The target is a protein kinase domain-containing protein from Poales, possibly a single domain of it.

Target sequence: MSILSQARSSKGTVYWMAPEVAKAKPHGPPADIWSLGCTVLEMLTGRVPYPDMEWTYALLKIGRGIPPEIPNTLSEDARDFIMRCVQKNPDDRPSAAQLLEHPFVQRPLQH

Starting antibody Fv, numbered sequentially along each chain: VH: EVQLVESGGGLVQPGGSLRLSCAASGYTFDDYVMHWVRQAPGKGLEWIGGIDPEFGFAIFSPKFKGRFTISADTSKNTAYLQMNSLRAEDTAVYYCARDRIDRGFDYWGQGTLVTVSS VL: DIQMTQSPSSLSASVGDRVTITCRASSSLGGGPVHWYQQKPGKAPKLLIYSTSNLQSGVPSRFSGSRSGTDFTLTISSLQPEDFATYYCQQSFRGITFGQGTKVEIK

The predicted pose of the binder on its target:
Amino acid sequence: MSILSQARSSKGTVYWMAPEVAKAKPHGPPADIWSLGCTVLEMLTGRVPYPDMEWTYALLKIGRGIPPEIPNTLSEDARDFIMRCVQKNPDDRPSAAQLLEHPFVQRPLQH
Amino acid sequence: EVQLVESGGGLVQPGGSLRLSCAASGYTFDDYVMHWVRQAPGKGLEWIGGIDPEFGFAIFSPKFKGRFTISADTSKNTAYLQMNSLRAEDTAVYYCARDRIDRGFDYWGQGTLVTVSS
Amino acid sequence: DIQMTQSPSSLSASVGDRVTITCRASSSLGGGPVHWYQQKPGKAPKLLIYSTSNLQSGVPSRFSGSRSGTDFTLTISSLQPEDFATYYCQQSFRGITFGQGTKVEIK
């Protein structure tokens, strides 16, 4: 199935796709890390990634490796967590094990 | 040196079709999105659409969806604008311009004139 | 659909004048980029400023860009004879939309 056919069938899911998935390239666990970052962003903002953006334009931006906007209103730890996940190059994204050690996940017990 | 050269413009009757070419040189063609922008005589710039040549995926301004298609041939470093069902209001200079990642259109061709007249 | 409204639509100025052109987005662009172009008659547009405030390579430092909310500004600190042209803003955050242009003419 071509990427365009897949996107038309599931256009509501485009906004979470990693760049390499959008381009129908070989992919593995790092694609899930990108999608995790997008899901965390949605949970914290209450909005889908690339809000108010038509799905074909979002797909073009994703294919060029442009991540969704991460608002400055999120905590520094949340922003850093998401930014590490949504890196263009899959090899730059952390593993799930590395993310479990991130301050956002570990949550400081005191301030 | 980066160069973009449009060709294929000319006079066409209403209802006709025309294919414009944008030949690119001096850079890695697949690294940039290629856009088409038009400018009617005495008017401002109007974005038509773009294509990621590595991806082969094209997008369009809502105004042009359905009548225009965009493609690229990476073996020839060339992008194309196929225009169908042309109308008088499509008379314009048509530019191609490259775009890296939210960095603006840093290189433009010189444009090719399309005149739609009976 | 984001509209970009430029102000003024035209102006007359003398060499040496400070010129300011404003582009207003019809809704919030978030942190999205706005770009500025110069176009002379019979020529293709030329990129001046990208991502709101970054000077494109080879563009004189008298050009600068800034933002306040949904208002984006292009400033020419001391107008030169070669700066008489039409200027366009462009948003590329939620699609791609050009402003209608601002013509800068000799007074």

All structures and outcomes here are predicted by a model, and none comes from an experiment.

The first step, heavy F55V, makes the design less likely to bind, by the model. The phenylalanine lies against target I3, A22, K23 and L59, whereas valine reaches only L59. Heavy F57 also loses target L60, and light G31 its backbone hydrogen bond to target E69. Valine is probably too small to cover this patch.

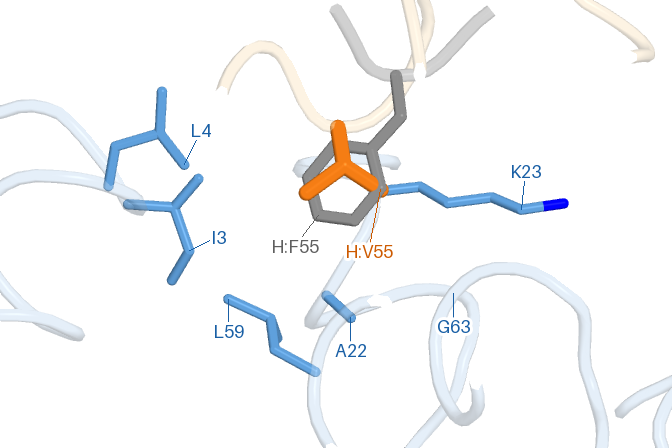
Heavy F55V beside target A22, K23 and L59, with the old side chain gray, the new one orange and target residues blue. These views use one predicted model apiece and draw its polar contacts as dashes; the description keeps to bonds found in a majority of the models.

Heavy F55N/F57L/I101L also lowers the predicted chance of binding. Heavy N55 keeps target K23 and hydrogen-bonds to the G63 backbone, but gives up the other nonpolar contacts. Heavy L57 retains target L59 and picks up I3 while leaving L4, T56 and L60, and heavy L101 trades target I66 for K61 and R64. The pose shifts, breaking the salt bridges of heavy E54 to target K23 and K25 and of heavy D102 to target K61. No single substitution can be blamed.

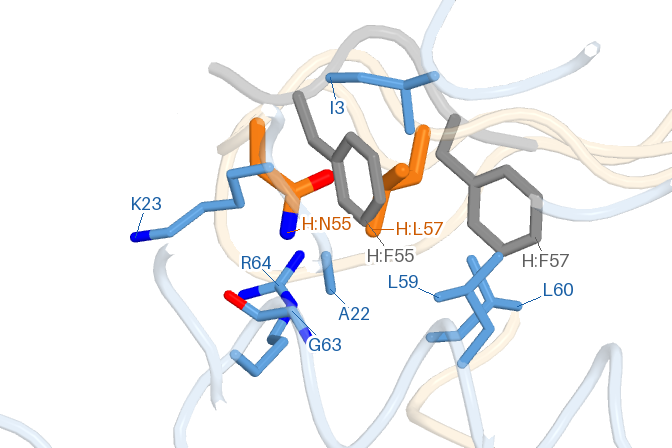
Heavy F57L and F55N near target K23, L59, L60 and G63.

With light S92N, the model again finds binding less likely. In CDR-L3, the serine's backbone hydrogen-bonds to target Y57 and K61, while asparagine makes no lasting contact. The larger side chain may keep the backbone from settling there.

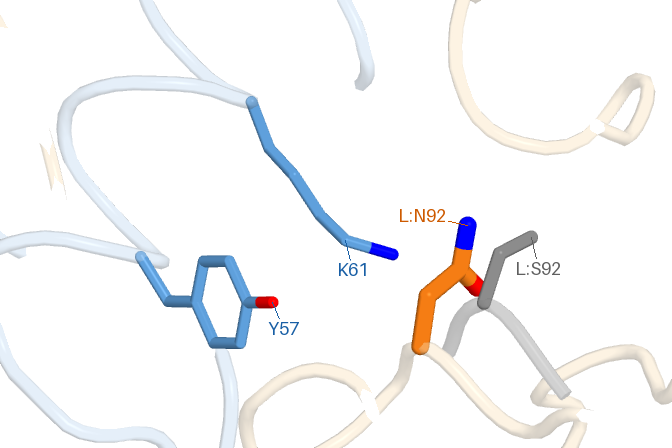
Light S92N with target Y57 and K61.

Light F93Y leaves the prediction essentially unchanged. Phenylalanine rests against target E69, with its backbone bonded to K61, and tyrosine exchanges these contacts for packing on target M53. The starting design remains the running best.

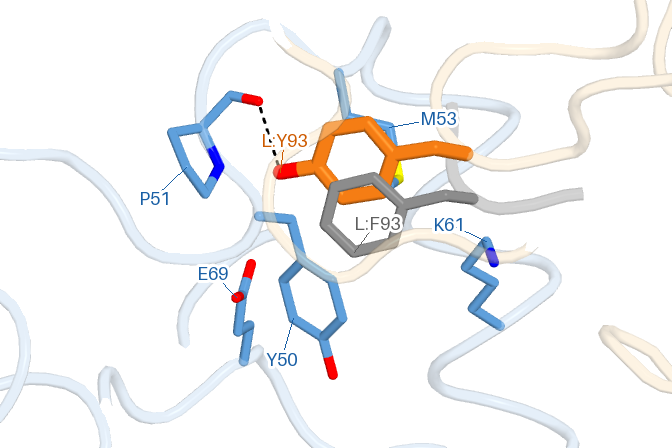
Light F93Y among target M53, K61 and E69.

Light I96A gives a design less likely to bind in the model. Isoleucine leans on target Y57, and alanine loses that contact. Nearby, light F93 leaves target E69 and light R94 loses its salt bridge to target D52, suggesting that packing on the tyrosine helps steady the loop.

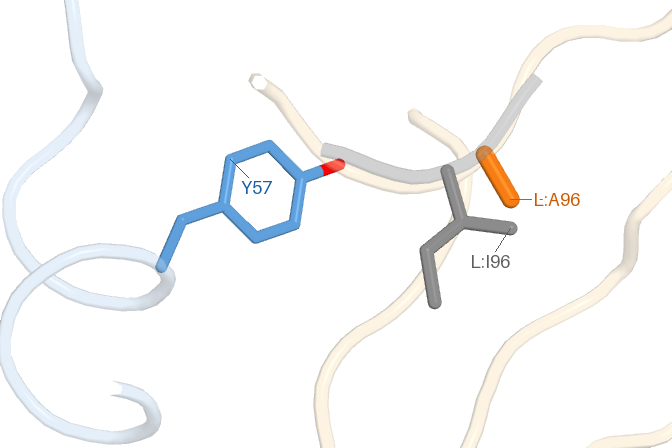
Light I96A next to target Y57.

Heavy F57L with light F93Y/G95L is more likely to bind, by the model, and becomes the running best. Heavy L57 covers target L4, T56, L59 and L60 just as phenylalanine did. Light Y93 keeps the backbone bond to target K61 and now hydrogen-bonds to E69. Light L95 packs against target Y57, which glycine only grazed, taking over from light I96. That new nonpolar side chain is a plausible source of the gain, but its effect is not isolated.

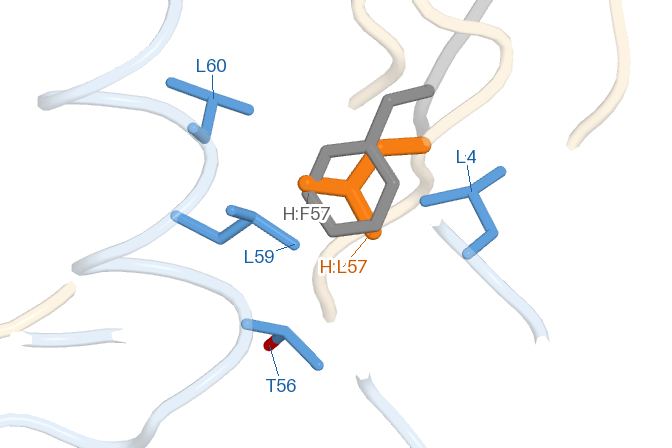
Heavy F57L against target L4, T56, L59 and L60.

The next step, heavy G56V/L57V/A58S in CDR-H2, makes no clear difference to predicted binding. Heavy 56 and 58 still only brush target L4 and T56, respectively, and heavy V57 keeps just target L59. Heavy F55 moves from target A22 and L59 to G63, while heavy D52 gains target L60. These new contacts may offset the losses, but the substitutions are not kept.

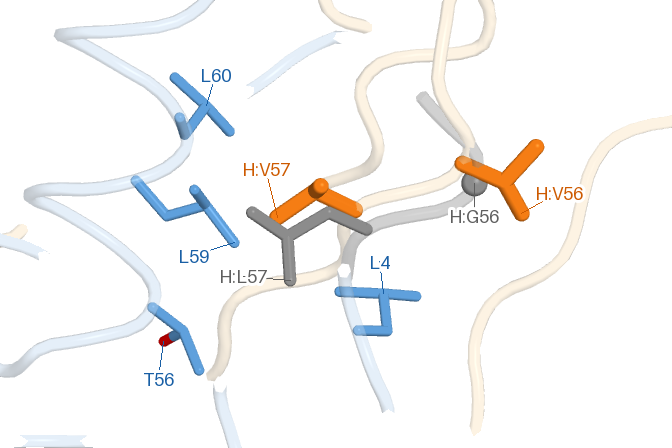
Heavy L57V and G56V near target L4, T56, L59 and L60.

After light G30S, the design is about as likely to bind as the running best. Serine in CDR-L1 adds a hydrogen bond to target E69, which glycine hardly reached. Such a bond may do little more than replace one to water, and glycine stays.

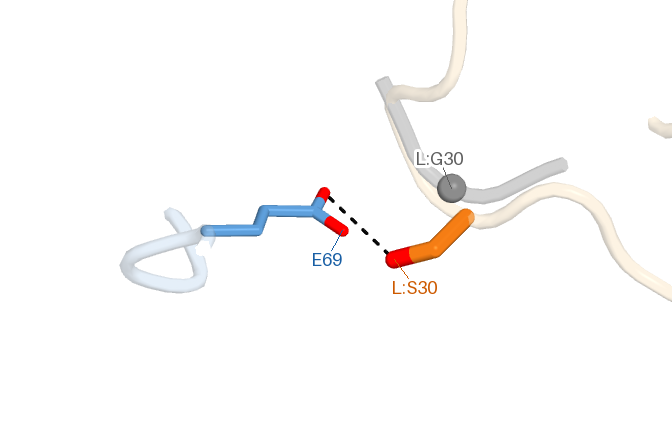
Light G30S beside target E69.

The model rates heavy I59L/I101L with light S92A less likely to bind. Heavy L59 still meets target T56, Y57 and L60, heavy L101 still meets target L60, K61, R64 and I66, and light A92 preserves the backbone bonds to target Y57 and K61. Light Y93 loses its backbone bond to target K61 but gains packing on M53. So little changes that the contacts do not explain the decline.

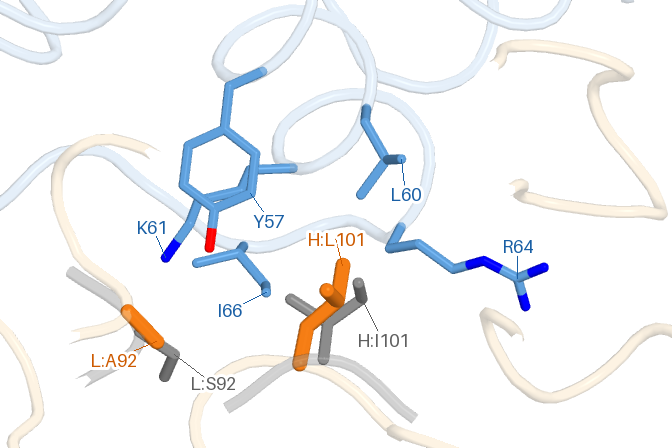
Heavy I101L and light S92A with target Y57, L60, K61, R64 and I66.

Light R94D raises the modelled likelihood of binding and is carried forward as the running best. Arginine forms a salt bridge with target D52 and a hydrogen bond to the P51 backbone, but also sits near the like charge of target R47. Aspartate instead lies against target M53 and hydrogen-bonds to the E54 backbone. Its neighbours gain too: light Y93 engages target M53 and the P51 backbone, and light L95 reaches target E54. Relief of repulsion and a closer loop fit probably outweigh the lost salt bridge.

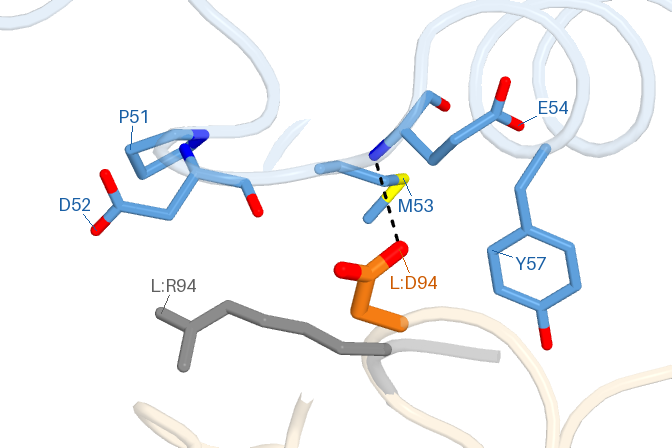
Light R94D along target P51, D52, M53 and E54.

Predicted binding holds level with light G30L. Like glycine, leucine scarcely reaches target E69, so the added bulk finds nothing to bury and is not retained.

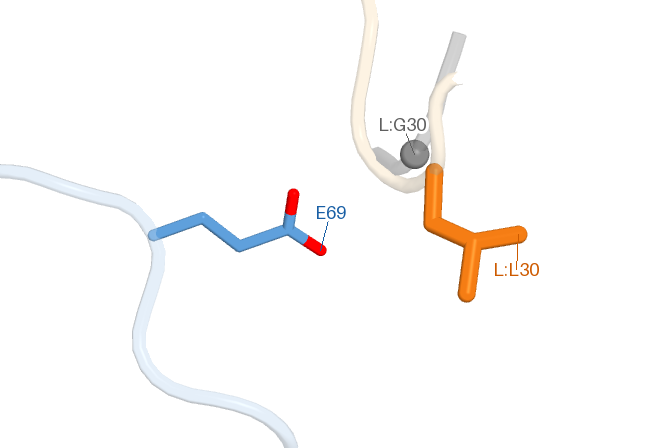
Light G30L near target E69.

Heavy D31T is likewise neutral in the model and is set aside. This CDR-H1 position hydrogen-bonds to target R64 through its backbone, which threonine supplies as readily as aspartate.

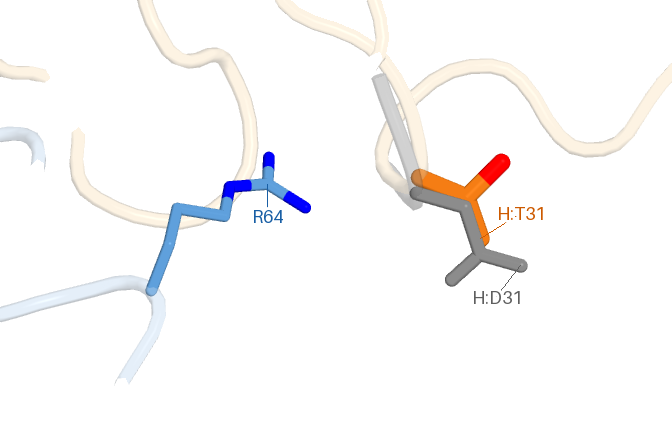
Heavy D31T beside target R64.

Heavy A58T/I101L with light I96P leaves binding about as likely, by the model. Heavy T58 comes just within reach of target T56, and heavy L101 keeps the isoleucine's partners. Light P96 packs on target Y57, which light I96 now only skims, while heavy F55 loses target A22 and L59. Gains and losses may cancel, and the running best stands.

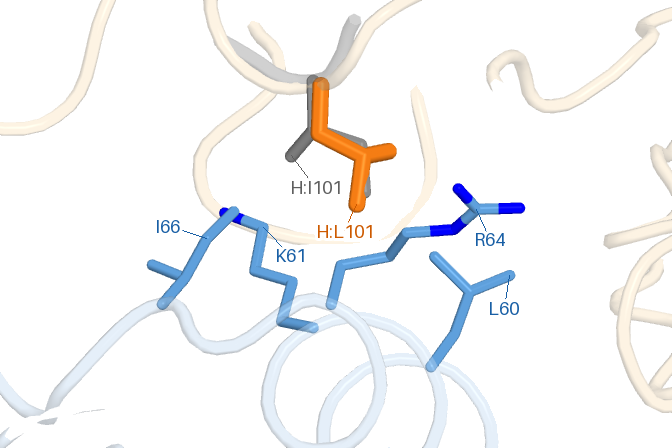
Heavy I101L among target L60, K61, R64 and I66.

Binding becomes less likely in the model with heavy L57F/I101P and light D94R. Heavy F57 misses target L4, and heavy P101 keeps target R64 and I66 but loses L60 and K61. Light R94 touches target D52 in place of M53 and the E54 backbone. Heavy F55 and light Y93 lose contacts as well. Undoing the favorable light R94D probably contributes, though the heavy substitutions may share the cost.

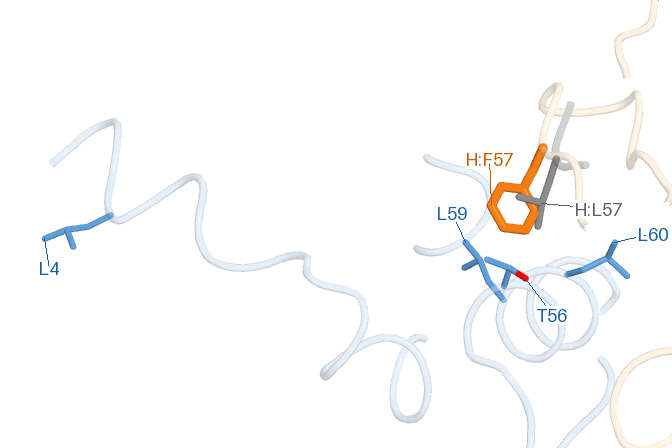
Heavy L57F with target L4, T56, L59 and L60.

Heavy E54D/R100L/I101L brings no real change in the predicted chance of binding and is not adopted. The shorter heavy D54 keeps the salt bridge to target K23 but not to K25. Heavy 100 has no stable contact as either residue, and heavy L101 again matches isoleucine. The K25 bridge appears dispensable in this combination.

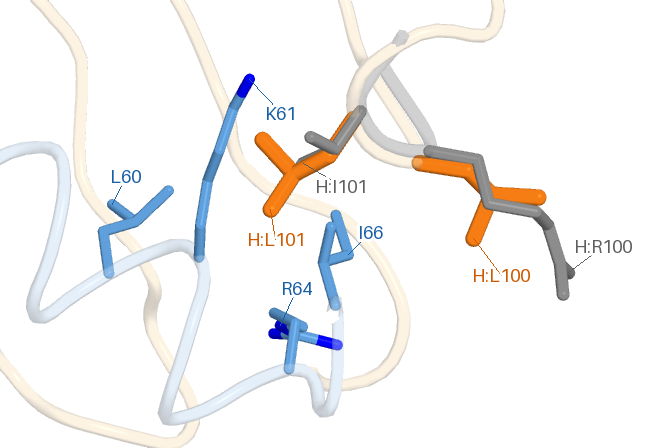
Heavy I101L and R100L with target L60, K61, R64 and I66.

The best design overall carries heavy F57L and light F93Y/R94D/G95L. By the model it is far more likely to bind than the start, and its interface is predicted with confidence.

Final sequence: VH: EVQLVESGGGLVQPGGSLRLSCAASGYTFDDYVMHWVRQAPGKGLEWIGGIDPEFGLAIFSPKFKGRFTISADTSKNTAYLQMNSLRAEDTAVYYCARDRIDRGFDYWGQGTLVTVSS VL: DIQMTQSPSSLSASVGDRVTITCRASSSLGGGPVHWYQQKPGKAPKLLIYSTSNLQSGVPSRFSGSRSGTDFTLTISSLQPEDFATYYCQQSYDLITFGQGTKVEIK

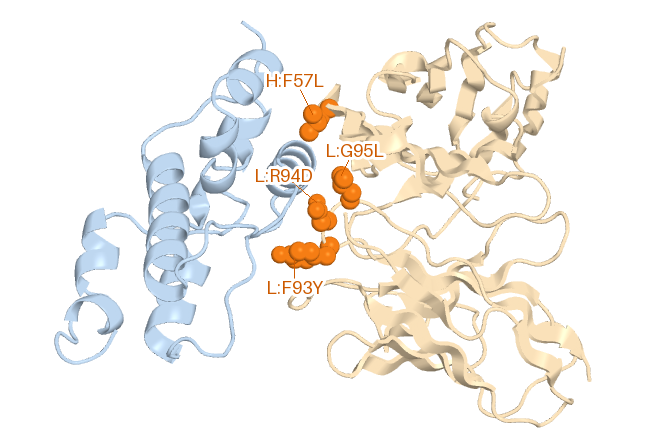
The whole final complex, with the target pale blue, the binder pale orange and side chains that differ from the start as orange spheres.

Against this target, the predictions favor nonpolar cover for the helical surface around target Y57, L59 and L60. Heavy F55, L57, I59 and I101 provide it, together with light L95. Heavy 55 does best as phenylalanine among the residues tried, heavy 57 need not be aromatic, and heavy 101 accepts leucine in some combinations. Around this core, acidic side chains meet basic ones: heavy E54 pairs with target K23 and K25, heavy D52 with target R64, and heavy D102 with target K61.

In CDR-L3, the predictions favor serine at light 92, with its backbone bonded to target Y57 and K61, an aromatic ring at light 93, and aspartate at light 94 against the target loop at M53 and E54. They argue against valine at heavy 55, asparagine at light 92, arginine at light 94 near target R47, and leaving target Y57 without a packing partner at light 95 or 96. The substitutions tried at light 30 and heavy 31 offer no predicted gain.